# Design review: a nanobody against a Dyadobacter RelE/ParE family toxin

Target, a type II toxin-antitoxin system toxin: MARINWSEEARQDLDTIFLRLNSESLSYSKKWINDVFSKIELLEKFPNMGRTVPETRLTSIREILVGKYRVIYNVAKNNVIEIMAIRHSLRPLSEF

Starting nanobody (VHH): EVQLVESGGGLVQPGGSLRLSCAASGFSFSSSYMSWVRQAPGKGLEWIGRIDTDGDTKYNPSLESLVTISRDNSKNTLYLQMNSLRAEDTATYYCARIYVIWTIGIDYFIYWGQGTTVTVSS

A model of the two together, with the target as the first chain:
């Protein structure tokens, strides 16, 4: 199984999104955060399950969707998955 | 159908030791941060500590010398070892699946069990 590593930016993204969702809906924020972790578990088993991010032209940079958010990750060497960022699905990745 | 089932509670004499277990199902235990909390009769919840996916722990400073949290991912089981028990340790003990909000240093409790009761009495 692959090892998951969260970048500092991705940890910040997760917290910011969760706190906003929690202020809007306690039940949805609970569902959302649980879905994030459940899908990260699937990445441990299936690192390439996400689709490639066309903007990067890199096959190692992939994404999965959780609600309205894209979880951007890199399939790194040595069986490591790097969670790089979490972005709203309607936002461009120009600053990625 | 997330389930967290605590066990191992009961009556214990002051100065004694006790190990509580929490059997987890319905979620990825090995990928989850887990926590123990307790509630003494008539009091609020008291945080005991947490354990991350690699087995690293953080404890309530007032309890750190008395408790040890461990996990066995092959059995989907969380443990709480308690030593030198006192009457004030009488409480219902709960295990929980948590999300640690790193930017503000707060544990968010996603699920918790129904608890197991520990009574410390001579």
């Amino acid at each position: 199984m692959a090892r998951i590593n969260w970048s500092e930016e991705a940890r910040q993204d997760l917290d910011t999104i969760f706190l906003r969702l929690n202020s809007e809906s306690l039940s949805y924020s609970k569902k959302w955060i649980n879905d994030v972790f459940s899908k990260i578990e699937l990445l441990e088993k299936f690192p390439n399950m996400g689709r490639t991010v066309p903007e990067t032209r890199l096959t190692s940079i992939r994404e999965i969707l959780v609600g309205k958010y894209r979880v951007i990750y890199n399939v790194a060497k040595n069986n490591v998955i790097e969670i790089m960022a979490i972005r709203h699905s309607l936002r461009p990745l120009s600053e990625f | 159908e997330v389930q967290l089932v605590e066990s191992g509670g009961g009556l214990v004499q002051p100065g004694g030791s006790l190990r509580l277990s929490c059997a987890a199902s319905g979620f990825s235990f090995s990928s989850s941060y887990m926590s123990w909390v307790r509630q003494a009769p008539g009091k609020g919840l008291e945080w005991i500590g947490r354990i991350d996916t690699d087995g690293d722990t953080k404890y309530n400073p007032s309890l750190e010398s008395l408790v040890t949290i461990s996990r066995d991912n092959s059995k989907n089981t969380l443990y709480l070892q308690m030593n030198s028990l006192r009457a004030e340790d009488t409480a219902t003990y709960y295990c929980a699946r948590i999300y640690v909000i790193w930017t503000i240093g707060i544990d968010y409790f996603i699920y918790w069990g129904q608890g197991t009761t520990v009574t410390v009495s001579s």

The site lay mainly on two helical stretches of the target, E8 to L26 and K30 to E44. They presented hydrophobic side chains (L14, F18, L19, I33, F37) among polar and charged ones (D15, K30, N34, E41, E44), facing the binder's CDR1 and CDR3. Numbering is sequential along each chain and follows no antibody scheme.

All structures and binding effects were computed, not measured. Each design was made from and compared with the reference, the best design up to that point.

## T103V

In CDR3, T103 lay against target Q12 and D15, hydrogen-bonding to D15 through both backbone and side chain. Valine was predicted to impair binding severely. No reliable pose emerged; since valine is similar in size, the missing hydroxyl was the likely cause.

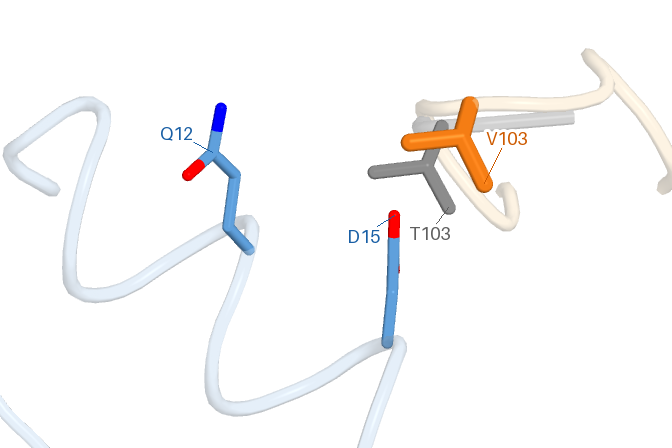
T103V beside target Q12 and D15, with the old side chain gray, the new one orange and target residues blue. The close-ups each come from a single predicted structure, whose polar contacts are dashed; the text follows the consensus of the predictions, so the two can differ.

## I110R

CDR3 residue I110 touched target I33 and made a backbone hydrogen bond to K30. With arginine, predicted affinity fell sharply. The complex could not be modelled with confidence, perhaps because a positive charge sits poorly between hydrophobic I33 and positive K30.

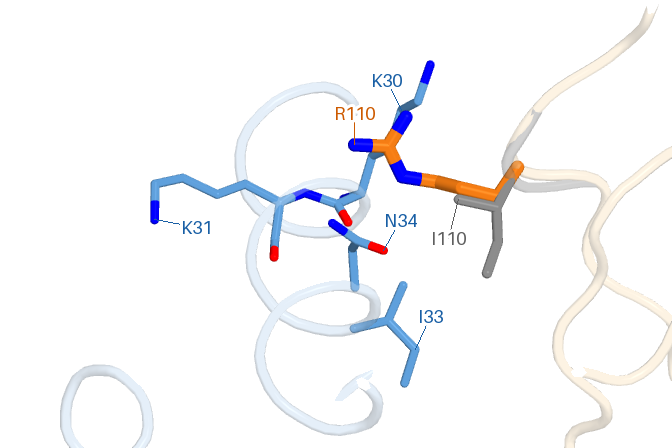
I110R overlaid on the reference pose, with target K30, K31, I33 and N34.

## I110M

The same isoleucine, beside target K30 and I33, was changed to methionine. This was predicted to improve binding, and the design became the reference. M110 rested against target N34 and F37, while binder Y108 gained contact with K30 and I33. A flexible, unbranched hydrophobic chain probably fitted this helix better.

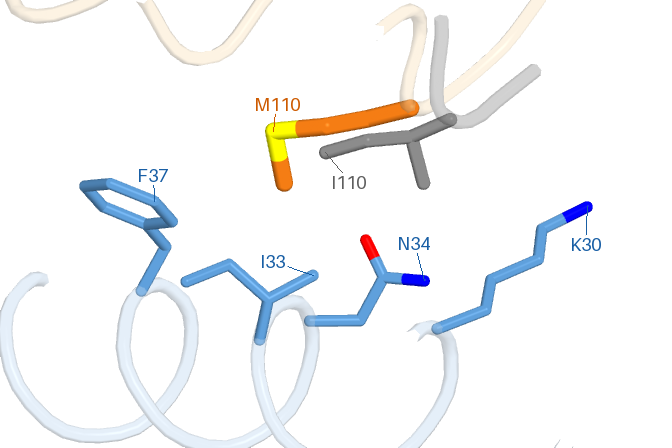
I110M with target K30, I33, N34 and F37.

## F27K+S28N

In CDR1, F27 grazed target E41, while S28 lay against E41 and hydrogen-bonded to it and to E44. The pair was predicted to be very damaging. No dependable pose remained. Losing the phenylalanine may have unsettled the loop, but neither mutation was tested alone.

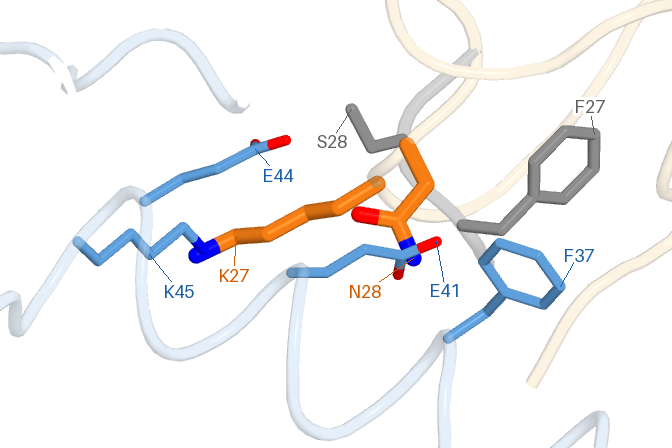
F27K+S28N overlaid on the reference pose, with target F37, E41, E44 and K45.

## S31F+Y111F

S31 in CDR1 hydrogen-bonded to target E44, and Y111 in CDR3 leaned on target N34. Together the mutations were predicted to boost binding, and both were carried forward. F31 lay against E44 without the hydrogen bond, and F111 only brushed N34. Added nonpolar surface at position 31 may have helped, though the two effects could not be separated.

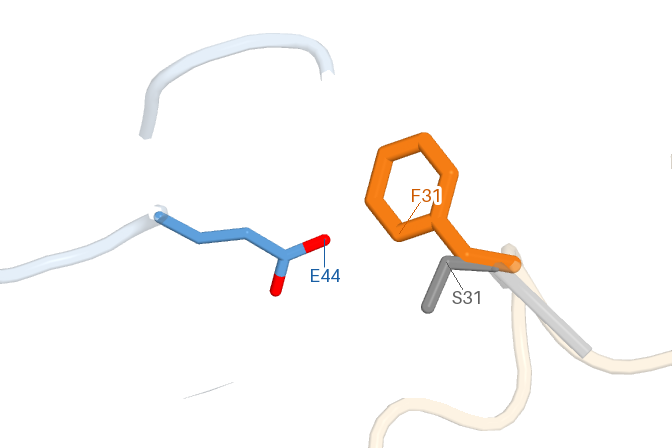
S31F with target E44.

## F27V+Y99H

Binder F27 had only marginal contact with target E41, whereas Y99 in CDR3 nestled among target L14, F18, I33 and F37 and hydrogen-bonded to D15. This design was expected to be a far weaker binder. Its placement was uncertain. Histidine plausibly failed to fill the tyrosine's hydrophobic site, although F27V may have contributed.

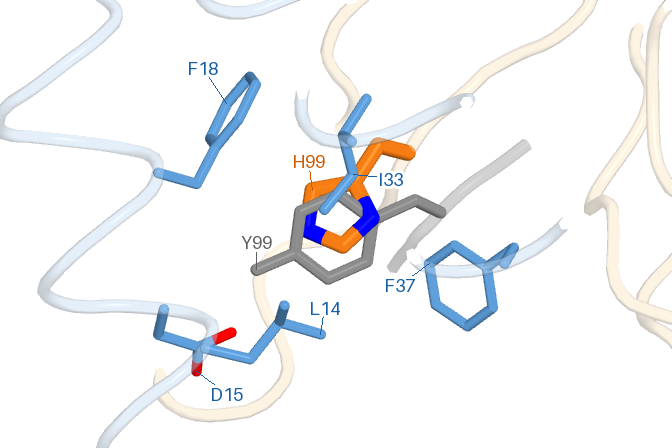
Y99H with target L14, D15, F18, I33 and F37.

## I101A+W102N

Within CDR3, I101 covered target D15, F18 and L19, and the W102 backbone hydrogen-bonded to D15. Predicted affinity dropped steeply. No convincing pose was found. Shrinking two neighbouring hydrophobic residues probably cost packing or loop shape, with each one's share unknown.

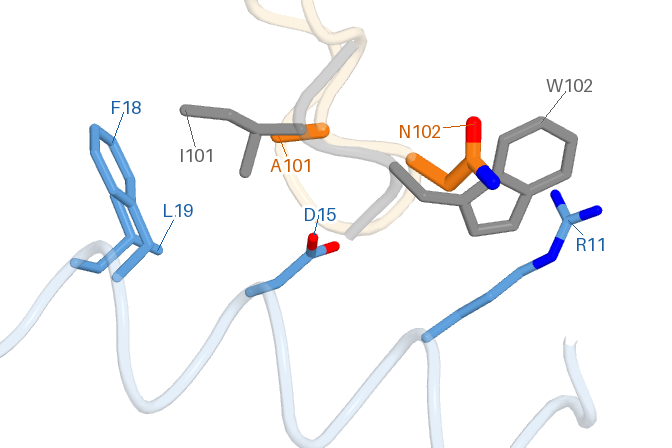
I101A+W102N overlaid on the reference pose, with target R11, D15, F18 and L19.

## R97Q

At the base of CDR3, R97 formed a salt bridge with target E41 in the current reference. Glutamine was predicted to be advantageous and was kept. Q97 hydrogen-bonded to target N34, and E41 took side-chain hydrogen bonds from binder S28 and S30. S28 also reached target F37, giving up its packing and backbone bond with E41 and its bond to E44. The shorter residue may have let CDR1 settle more favorably.

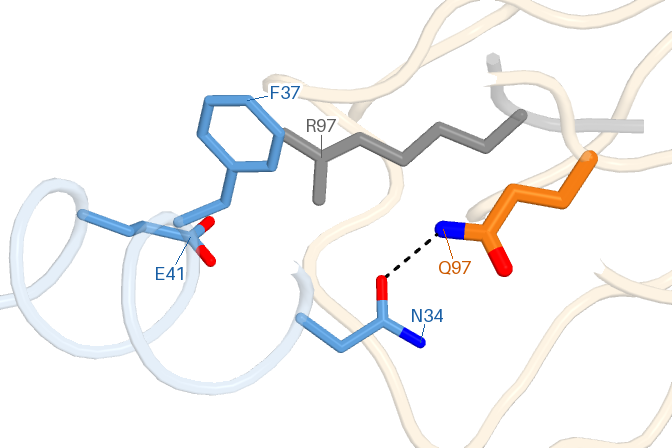
R97Q with target N34, F37 and E41.

## W102G

Binder W102 now rested on target E8 and Q12, besides its backbone bond to D15. Glycine was predicted to diminish binding greatly. The pose became unreliable, suggesting that the ring's packing, or a backbone stiffer than glycine's, was needed.

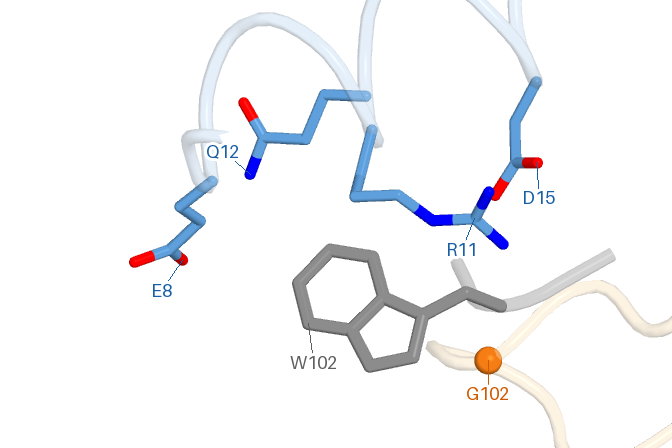
W102G overlaid on the reference pose, with target E8, R11, Q12 and D15.

## I101H

Binder I101, still against target D15, F18 and L19, was replaced by histidine. The result was expected to be a much weaker binder. It could not be placed reliably; a polar ring presumably matched F18 and L19 less well than an aliphatic chain.

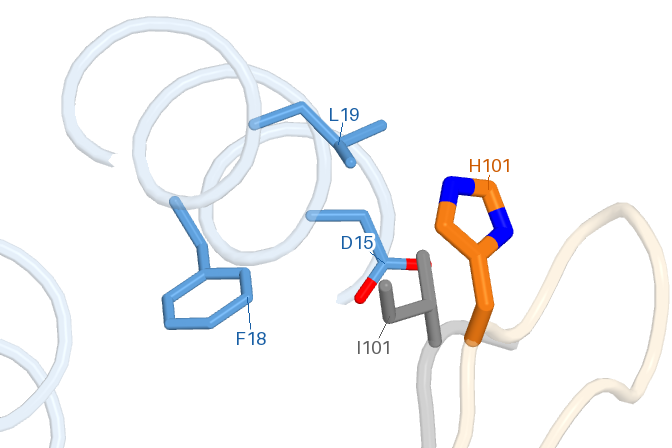
I101H overlaid on the reference pose, with target D15, F18 and L19.

## Y99R

Binder Y99 joined contacts on target L14, F18, I33 and F37 with a hydrogen bond to D15. Arginine was predicted to be highly damaging. No trustworthy pose resulted. Although arginine could in principle pair with D15, it would probably have buried a charge among hydrophobic residues.

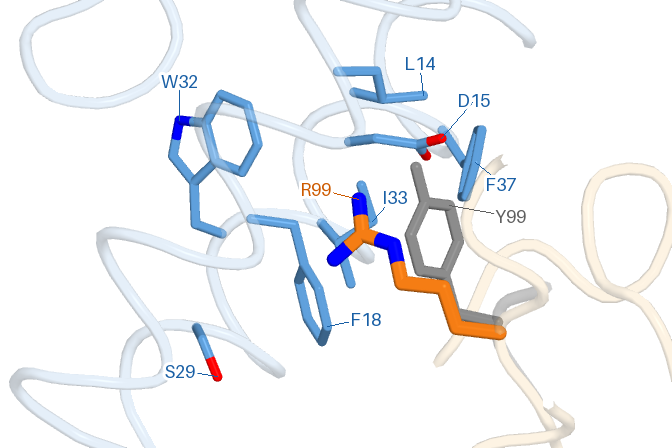
Y99R overlaid on the reference pose, with target residues including L14, D15, F18, I33 and F37.

## Q97Y

Binder Q97 hydrogen-bonded to target N34. On changing it to tyrosine, predicted affinity fell heavily. Y97 kept that bond and binder S28 gained packing on E41, but binder S30 lost its bond to E41, and M110 and F111 lost their packing on target F18 and K30, respectively. The bulky ring may have displaced its neighbours.

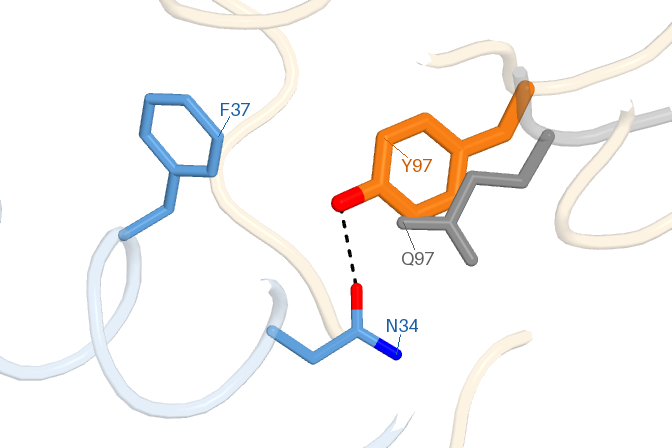
Q97Y with target N34 and F37.

## T103N

Binder T103 still touched target Q12 and held D15 through backbone and hydroxyl. Asparagine was predicted to impair binding greatly. N103 made no consistent target contact, binder I101 left F18, and binder Y108 shifted from N22 to L19. Polarity alone apparently could not replace threonine's geometry.

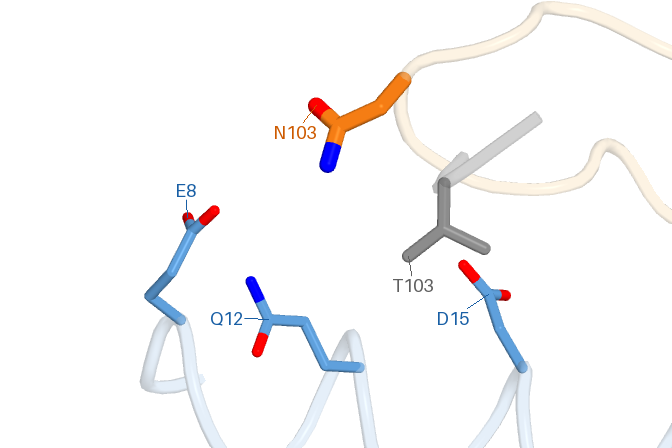
T103N with target E8, Q12 and D15.

## S30G

S30 in CDR1 hydrogen-bonded to target E41. Glycine was predicted to be tolerated, with essentially no change, and the reference kept serine. G30 had no stable contact, and binder M110 lost target F18, so both interactions seemed dispensable.

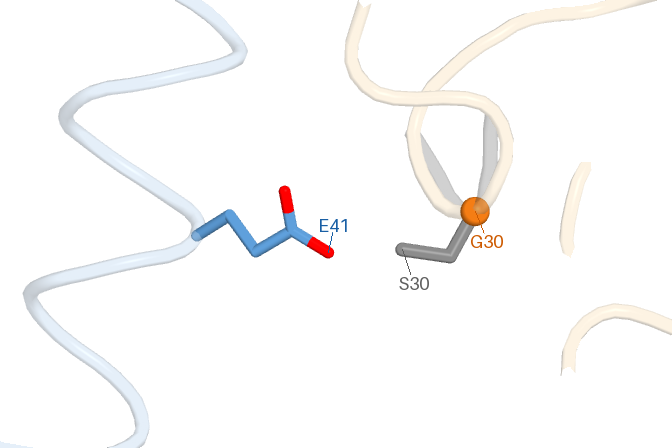
S30G with target E41.

## S28G+F31Y

Binder S28 touched target F37 and hydrogen-bonded to E41, while F31 by now lay among target I4, F37, I40, E41 and E44. The combination was predicted to diminish binding substantially. G28 only skimmed S38 and E41, and Y31 gained a hydrogen bond to E44 but lost I40. Binder S30 also lost its E41 bond, and M110 its F18 contact. A looser loop or a poorly accommodated hydroxyl could have been responsible.

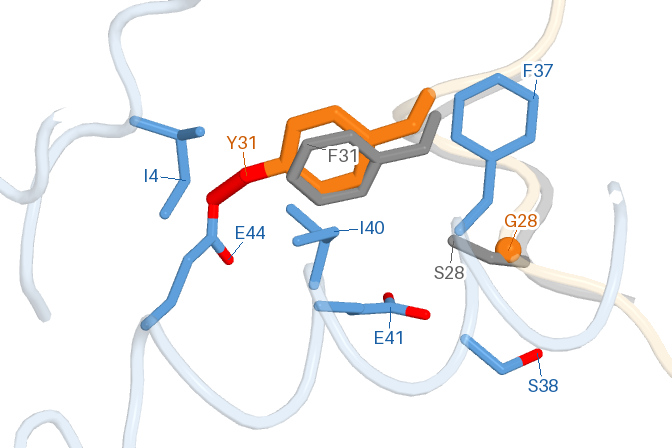
S28G+F31Y with target I4, F37, S38, I40, E41 and E44.

## F31S+T103S

Binder F31 occupied the patch around target I4 and I40, and T103 engaged target Q12 and D15. With serine at both, predicted affinity fell far below that of the reference. S31 retained only F37, while S103 kept the D15 hydrogen bonds but lost its packing. Binder S30 and M110 again let go of E41 and F18. Reduced packing at either mutated position was the likely cause.

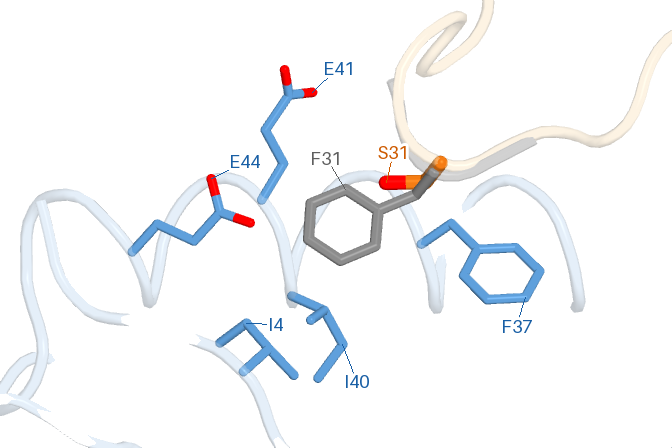
F31S with target I4, F37, I40, E41 and E44.

## I110M+S31F+Y111F+R97Q

The best design carried these four mutations. It had a confidently modelled interface and was expected to be a much stronger binder than the start.

Final sequence: EVQLVESGGGLVQPGGSLRLSCAASGFSFSFSYMSWVRQAPGKGLEWIGRIDTDGDTKYNPSLESLVTISRDNSKNTLYLQMNSLRAEDTATYYCAQIYVIWTIGIDYFMFWGQGTTVTVSS

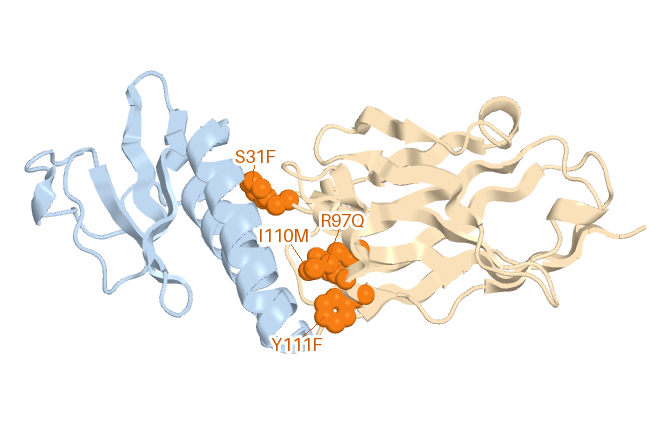
The final complex, with the target pale blue, the binder pale orange and side chains that differ from the start as orange spheres.

## What this target wants

The predictions favored a CDR3 that covered the target's hydrophobic face while hydrogen-bonding to D15. On the binder, that meant tyrosine at 99 between the helices, an aliphatic residue at 101, tryptophan at 102 and threonine at 103. Methionine suited position 110, finally lying against target F18, K30 and I33, and glutamine was preferred to the larger arginine or tyrosine at 97.

In CDR1, the favored design placed phenylalanine at 31 over target I4, F37 and I40, though its contribution was never isolated; the serine at 30 appeared optional. The predictions argued against positive charge at 99 or 110, histidine at 101, glycine at 102, and keeping only the shape or only the polarity of threonine at 103.